# Editing a minibinder against a Miscanthus BTB domain protein

The surface covered by this binder lies on a BTB domain-containing protein from Miscanthus, at the C-terminal end of the sequence shown. Its helices present a cluster of charged side chains beside a hydrophobic patch, followed by a short tail. The 67-residue minibinder lies across it with two helices and their connecting loop.

Target sequence: MRPPNQHLHLGHLLANQVGTEVEFEVGGDLFSAHKCILASQSTAEFFGQAGKGSCADRRHGAEVFKALLHFIYTDALLEVHEEDKIVMAQGLLVMADRYAMERLKLICADMLCSYINDARTAITTLDLADKHGCRRLREACKKFLTDNFARVGP

Starting binder: SDREALRAAFASFLDALASVPENISERTMKDLHAIFEEIERLEERLRRHRHHHHHHHHHHHHRRRRR

Folding the sequences together gives this model.
Amino acid sequence: MRPPNQHLHLGHLLANQVGTEVEFEVGGDLFSAHKCILASQSTAEFFGQAGKGSCADRRHGAEVFKALLHFIYTDALLEVHEEDKIVMAQGLLVMADRYAMERLKLICADMLCSYINDARTAITTLDLADKHGCRRLREACKKFLTDNFARVGP
Amino acid sequence: SDREALRAAFASFLDALASVPENISERTMKDLHAIFEEIERLEERLRRHRHHHHHHHHHHHHRRRRR
């Protein structure tokens, strides 16, 4: 058992690129990481999947992967531009589900519940929630869509 | 007006449907279809309330022959 934490800040390891052992190419960007940290925070299949850009397009894939690494190292989410918040949370939800990161998945689902603000977003998020088993998020999307019309009824 | 608000919301919903990926799940498609039908039902109810006054003019459909 290691002693009480001295201020080992895992974010510094990621930022400084010291001792990295694996590289990922995602959306044309290169990311370096430490095997022991990835292995301690996610399932073993994580290493075989990096670099695919599977979250809609290459540019968003790289930004989502950067945020995923940040969360793995620091347990915190990167700040993103307001216009990108929904796409980033959706991408992180997909990656969190793929790599069995349940806590991150729930965080992303909760964020999306609060972010939904139009029909287009609600529909795409509804489908994601169904495909990735986020029951609470799915119900929130359905409620948003029905509430927009219930205000007009008799 | 309530009808104007409903038509705006319906137009927004239809526009969003046009951008739905072709690979959406069957469950999602069922949910969207149910929502679409509810909107149509509400619009029809509001349209009938609005046009109720026109009922006094004239009719030339099959129904006018029933006794």

All structures and binding outcomes described here come from computation, not measurement.

Below, residues numbered above 100 belong to the target and all others to the binder. The target's hydrophobic patch includes Ile123, Leu126, Leu145 and Phe149, and its charged cluster includes Asp127, Asp130, Lys131, Arg138 and Lys142. Each mutant is made from and compared with the reference, the best design so far.

## The loop and its flanking helices

The first mutant, L6A/I24V/H53R, is predicted to strengthen binding and becomes the reference. Leu6 lay against the target's Phe149 and Val152, whereas alanine only grazes Val152. In the loop, Val24 keeps the contact with Asp127, while position 53 stays off the interface. Nearby, Val20 now meets Ile123, and the second helix gains contacts with Ala150 and Arg151, though some other packing is lost. Smaller side chains may let the binder settle differently.

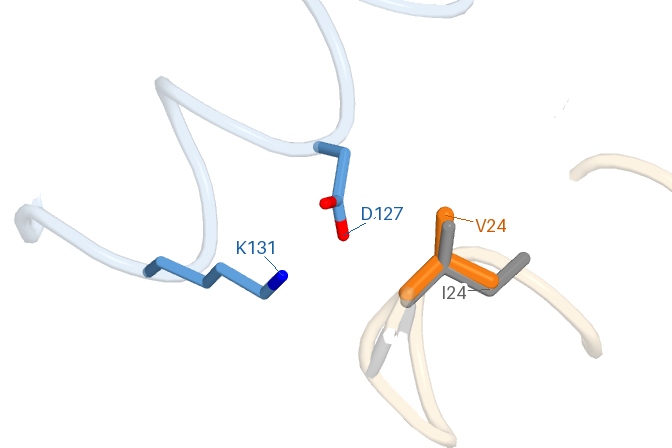
I24V beside target Asp127 and Lys131, with the old side chain in gray, the new one in orange and target residues in blue. These views use one predicted model apiece and draw its polar contacts as dashes; the text goes by what most predictions agree on, which may be fewer bonds.

A9S/P21R/R27E is expected to hurt. Arg27, early in the second helix, formed a salt bridge with target Asp130, and glutamate puts a like charge there instead, a plausible cost. In the first helix, position 9 trades packing against Phe149 for a hydrogen bond to the Asn148 backbone. Loop position 21 makes no lasting contact.

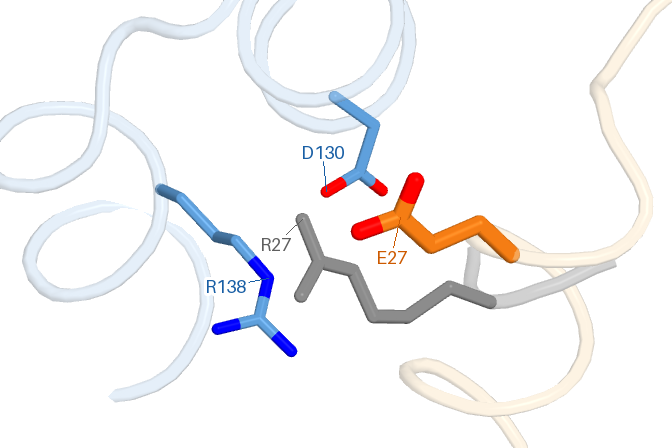
R27E with target Asp130 and Arg138.

With A9L/A16L/E26D/R27Q, binding is predicted to weaken sharply. Leu16 extends beyond alanine's partners, target Ala119 and Arg120, to Ile123 and Phe149, yet Leu9 hardly reaches Phe149. Gln27 gives up the salt bridge, and position 26 remains out of contact. The binder's Phe13 and Leu32 lose Leu145 and Leu126 respectively, so added bulk may be displacing existing packing.

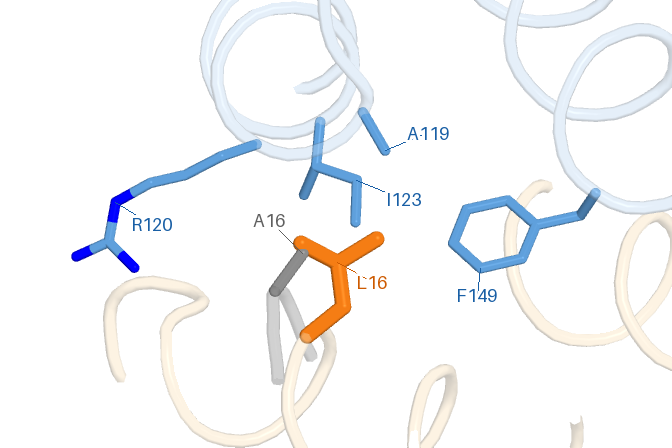
A16L among target Ala119, Arg120, Ile123 and Phe149.

L17V/R27Q/H52R is also expected to hurt, though less. Position 17 only brushes target Ile123 before and after, and position 52 has no steady partner. Gln27 rests against Asp130 without a salt bridge, while the binder's Asp31 comes close to that same negative charge and Leu32 leaves Leu126. Any of these shifts could contribute.

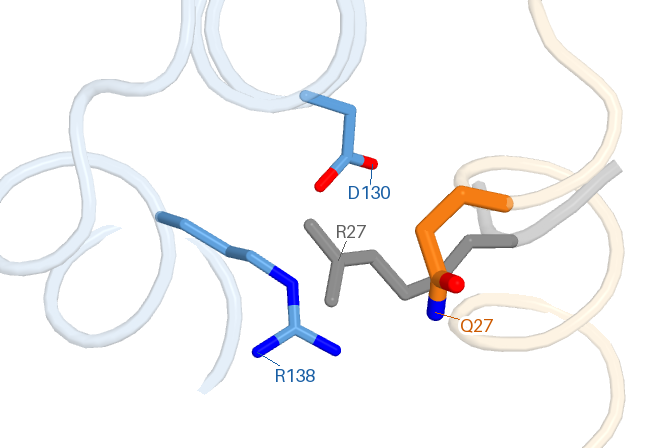
R27Q beside target Asp130 and Arg138.

R27Q/E38F/E43N is predicted to strengthen binding, and these edits are carried forward. Glu38 in the second helix scarcely reached target Ala150, but phenylalanine lies against Thr146. Ile35 gains contact with Lys142, and Asn43 skims Ala150. Gln27 again loses the salt bridge, along with arginine's like-charge approach to Arg138. Since R27Q also appears in losing mutants, the new aromatic packing is an attractive explanation, although it is not tested alone.

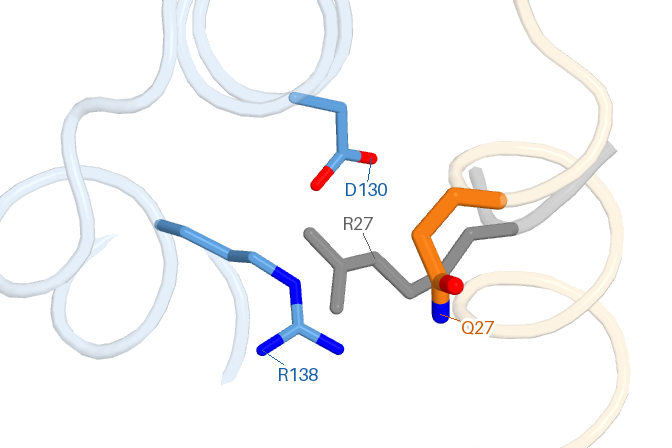
R27Q and the target residues Asp130 and Arg138.

## Around the hydrophobic patch

For S12A/R63D/R65D, the prediction is weaker binding. Position 12 in the first helix loses its light touch on target Phe149, and Val20 separates from Ile123. Positions 63 and 65 reverse charge without contacting the target. These small contact changes do not clearly explain the result.

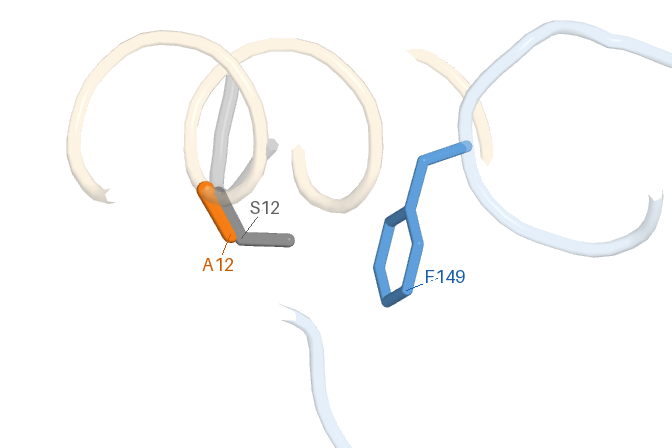
S12A near target Phe149.

V20I/V24M/I39V is expected to hurt considerably. The enlarged loop residues keep their target partners, Ile123 and Asp127. Shortening Ile39 in the second helix preserves its contact with Phe149 but loses Ala150. That seems little for so large an effect, and the cause remains uncertain.

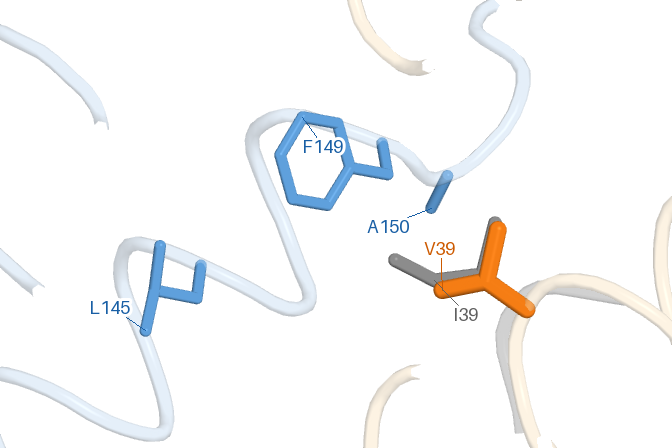
I39V with target Leu145, Phe149 and Ala150.

A9W/S25K/T28N/L32F is predicted to weaken binding greatly. No reliable bound arrangement emerges, so only the old contacts can be read. Ser25 and Thr28 hydrogen-bonded to target Asp127, and Thr28 also to Asp130. Ala9 sat against Phe149, and Leu32 against Ile123 and Leu126. Short hydroxyl side chains suit closely held carboxylates, and larger residues throughout this set may not fit.

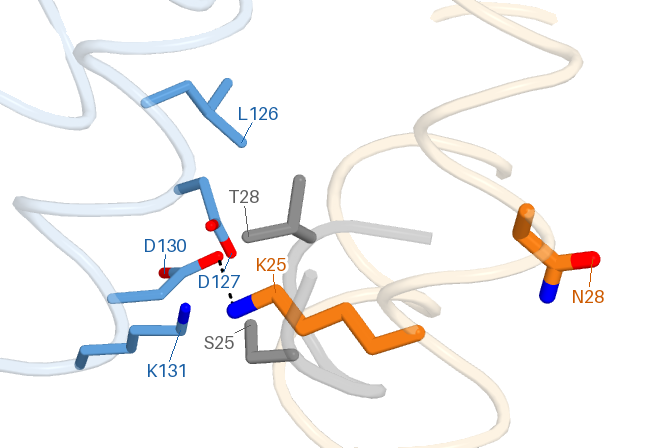
S25K/T28N with target Leu126, Asp127, Asp130 and Lys131.

Much weaker binding is likewise predicted for A16V/L32K/R67K, which cannot be placed on the target with confidence. Lysine brings a charge to where Leu32 met the target's nonpolar Ile123 and Leu126, and burying it would probably be costly. Valine adds branching where Ala16 fitted against Ala119 and Arg120. Arg67 had no regular partner.

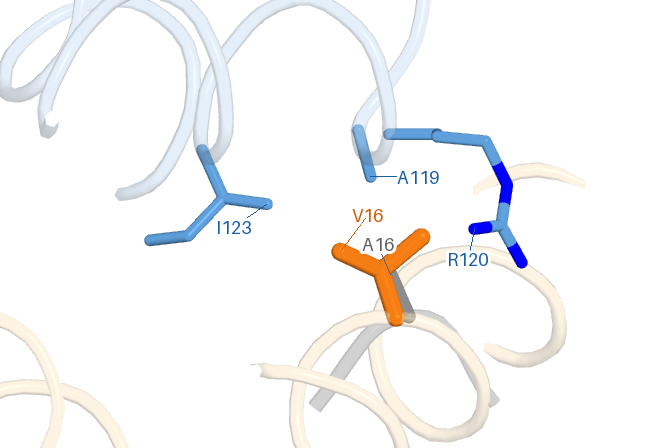
A16V beside target Ala119, Arg120 and Ile123.

F10V/S19F/V20I is expected to hurt. Ser19, at the end of the first helix, hydrogen-bonded to target Arg120. Phenylalanine offers only packing, and Ala16 loses its own contact with that arginine. Val10 no longer reaches Phe149, and Ile20 touches Ile123 less than valine did, showing that a larger side chain need not pack better.

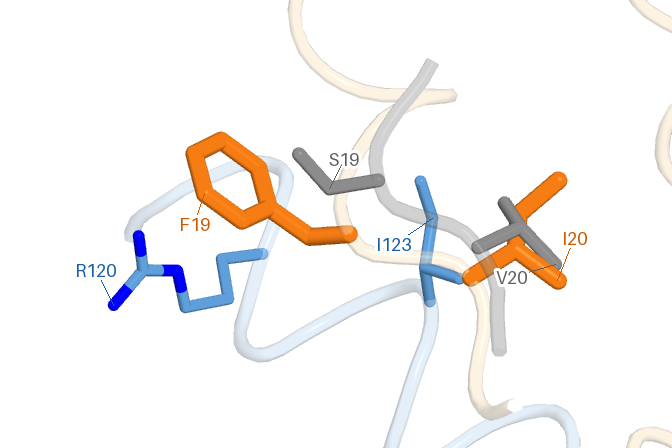
S19F/V20I with target Arg120 and Ile123.

S19W/V24N/N43K is predicted to weaken binding severely, and its position on the target is uncertain. The edits remove the serine that bonded to target Arg120, put an amide where Val24 leaned on Asp127, and add a charge near Ala150. Both aromatic replacements of Ser19 thus occur in losing mutants, which suggests a preference for a small polar residue.

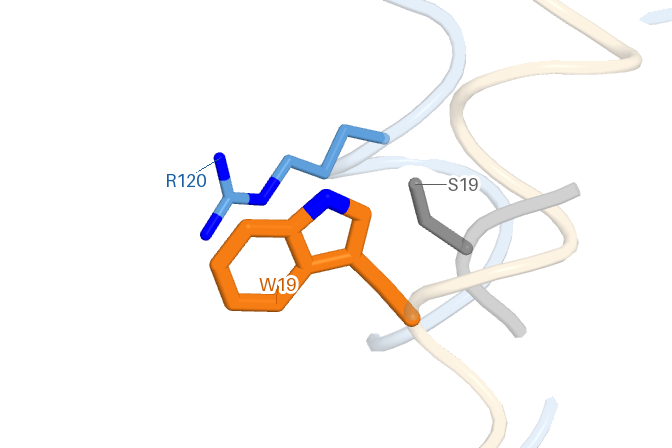
S19W next to target Arg120.

## The helices and the target's tail

L46A/H49R/H52R/H61A is expected to help and becomes the new reference. All these edits lie in the second helix. Ala46 gives up leucine's contact with target Val152, and the other positions have no stable contacts before or after. The interface does not explain the gain, though alanine and arginine generally favor helices more than histidine does.

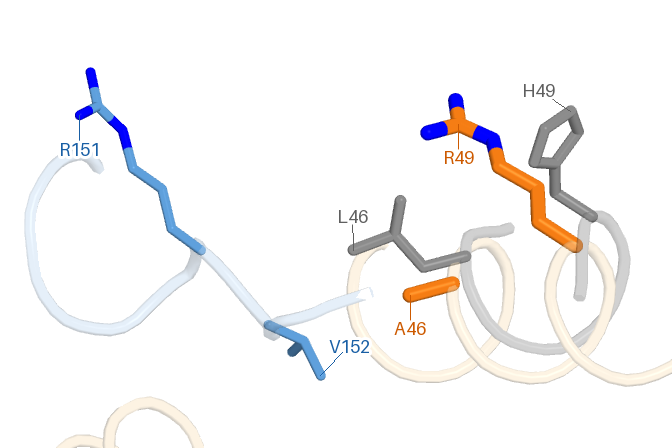
L46A/H49R with target Arg151 and Val152.

For F13W/V20I/L32M/R50T, binding is predicted to weaken greatly, with no dependable model of the complex. Phe13 lay against target Leu145 and Phe149, Val20 against Ile123, and Leu32 against Ile123 and Leu126. Arg50 hydrogen-bonded to the backbone of Gly153 and Pro154. Reshaping the hydrophobic face while shortening this link to the tail may disturb both regions.

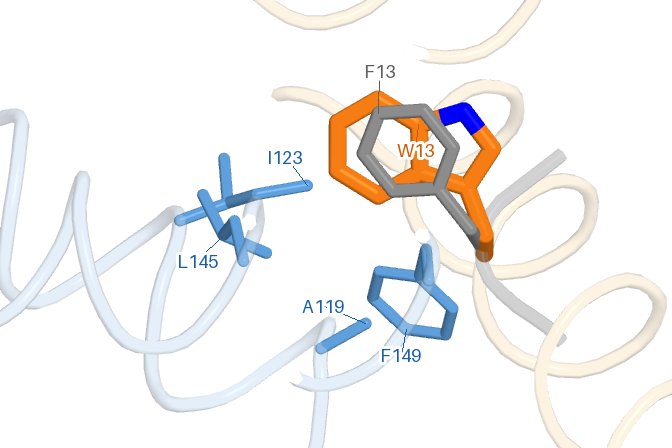
F13W among target Ala119, Ile123, Leu145 and Phe149.

A16L/I35T/H57N is expected to hurt badly. Ile35 nestled against target Lys142, Leu145 and Thr146, which the smaller, more polar threonine only skims, and Asp31 loses its salt bridge to Lys142. Leu16 again reaches Ile123 and Phe149, this time leaving Arg120. Position 57 stays clear of the target. Every enlargement of Ala16 accompanies a large predicted loss, consistent with limited room there.

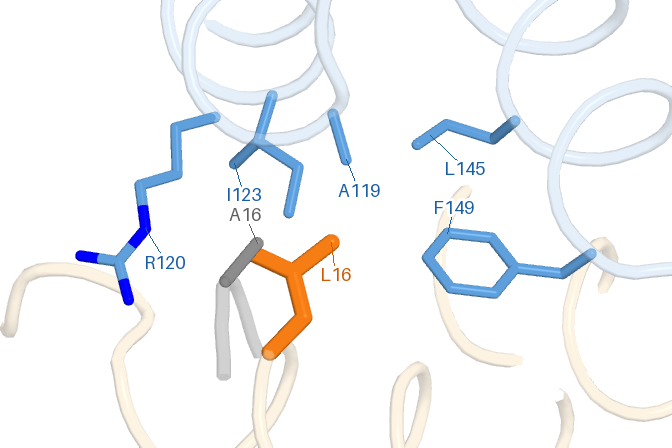
A16L with target Ala119, Arg120, Ile123, Leu145 and Phe149.

A6G/F10L/R50K is predicted to weaken binding substantially. Gly6 loses alanine's contact with target Arg151 and may loosen the first helix, while Leu10 remains at the fringe of Phe149. Lys50 keeps the positive charge but not the hydrogen bonds to the tail, suggesting that arginine's reach and guanidinium group matter. Phe13, Ala16 and Ile35 also lose some packing.

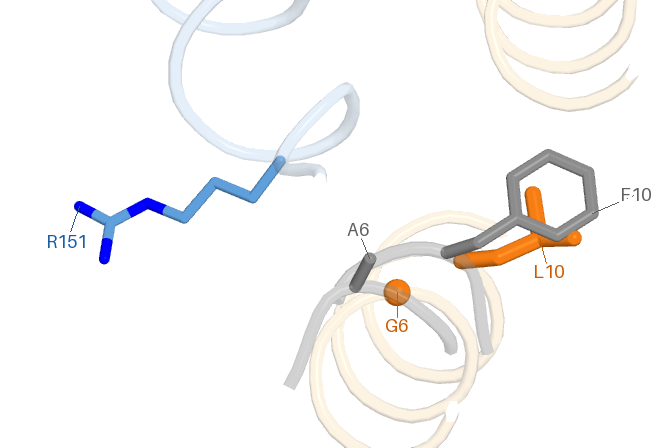
A6G/F10L with target Arg151, the old binder superimposed on the new pose.

F13I/S25Y/N43M/R50W is expected to hurt a great deal. The binder sits differently, with neither Ile13 nor Trp50 holding on to the target. Tyr25 hydrogen-bonds to Asp127 and Asp130, and Met43 lies against Arg151 and Val152. These contacts apparently cannot replace those that Phe13 and Arg50 made, although the changed pose makes individual effects hard to judge.

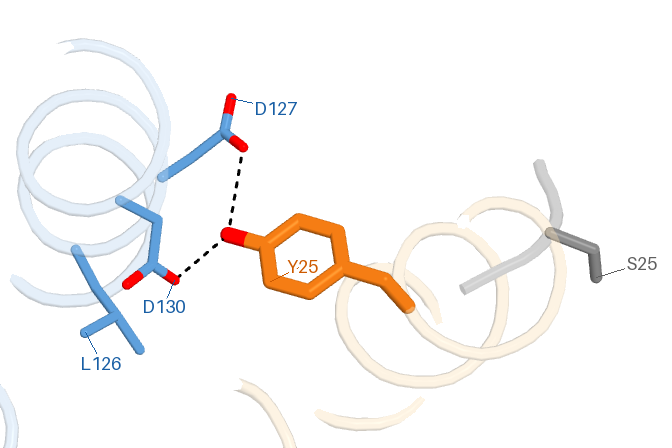
S25Y with target Leu126, Asp127 and Asp130, the old binder superimposed on the new pose.

## The interface as a whole

The best design combines L6A/I24V/H53R, R27Q/E38F/E43N and L46A/H49R/H52R/H61A. It is predicted to bind much more strongly than the starting binder, and its interface is modelled with confidence.

Final binder: SDREAARAAFASFLDALASVPENVSEQTMKDLHAIFEFIERLNERARRRRHRRHHHHHHHAHRRRRR

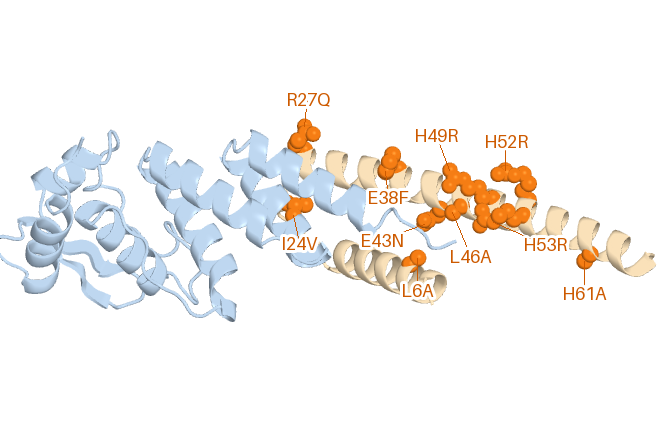
The final complex, with the target in pale blue, the binder in pale orange and side chains that differ from the start as orange spheres.

Because edits always came in groups, preferences at single positions are inferences. The predictions favor a hydrophobic binder face, with Phe13, Val20, Leu32, Ile35 and Ile39 covering the target's Ile123, Leu126, Leu145 and Phe149, and Phe38 extending it to Thr146. Beside this face, they favor alanine at positions 6, 9 and 16.

At the polar edges, they favor small hydroxyl side chains: Ser25 and Thr28 for the target's Asp127 and Asp130, and Ser19 near Arg120. The binder's Asp31 supplies a negative charge for Arg138 and Lys142, neutral Gln27 is accepted beside Asp130, and Arg50 reaches the backbone of the tail.

The predictions argue against extra bulk at binder positions 9, 16, 19, 20 and 25, a negative charge at 27, polar or charged residues at 32 and 35, and replacing Phe13 or Arg50, even with chemically similar side chains.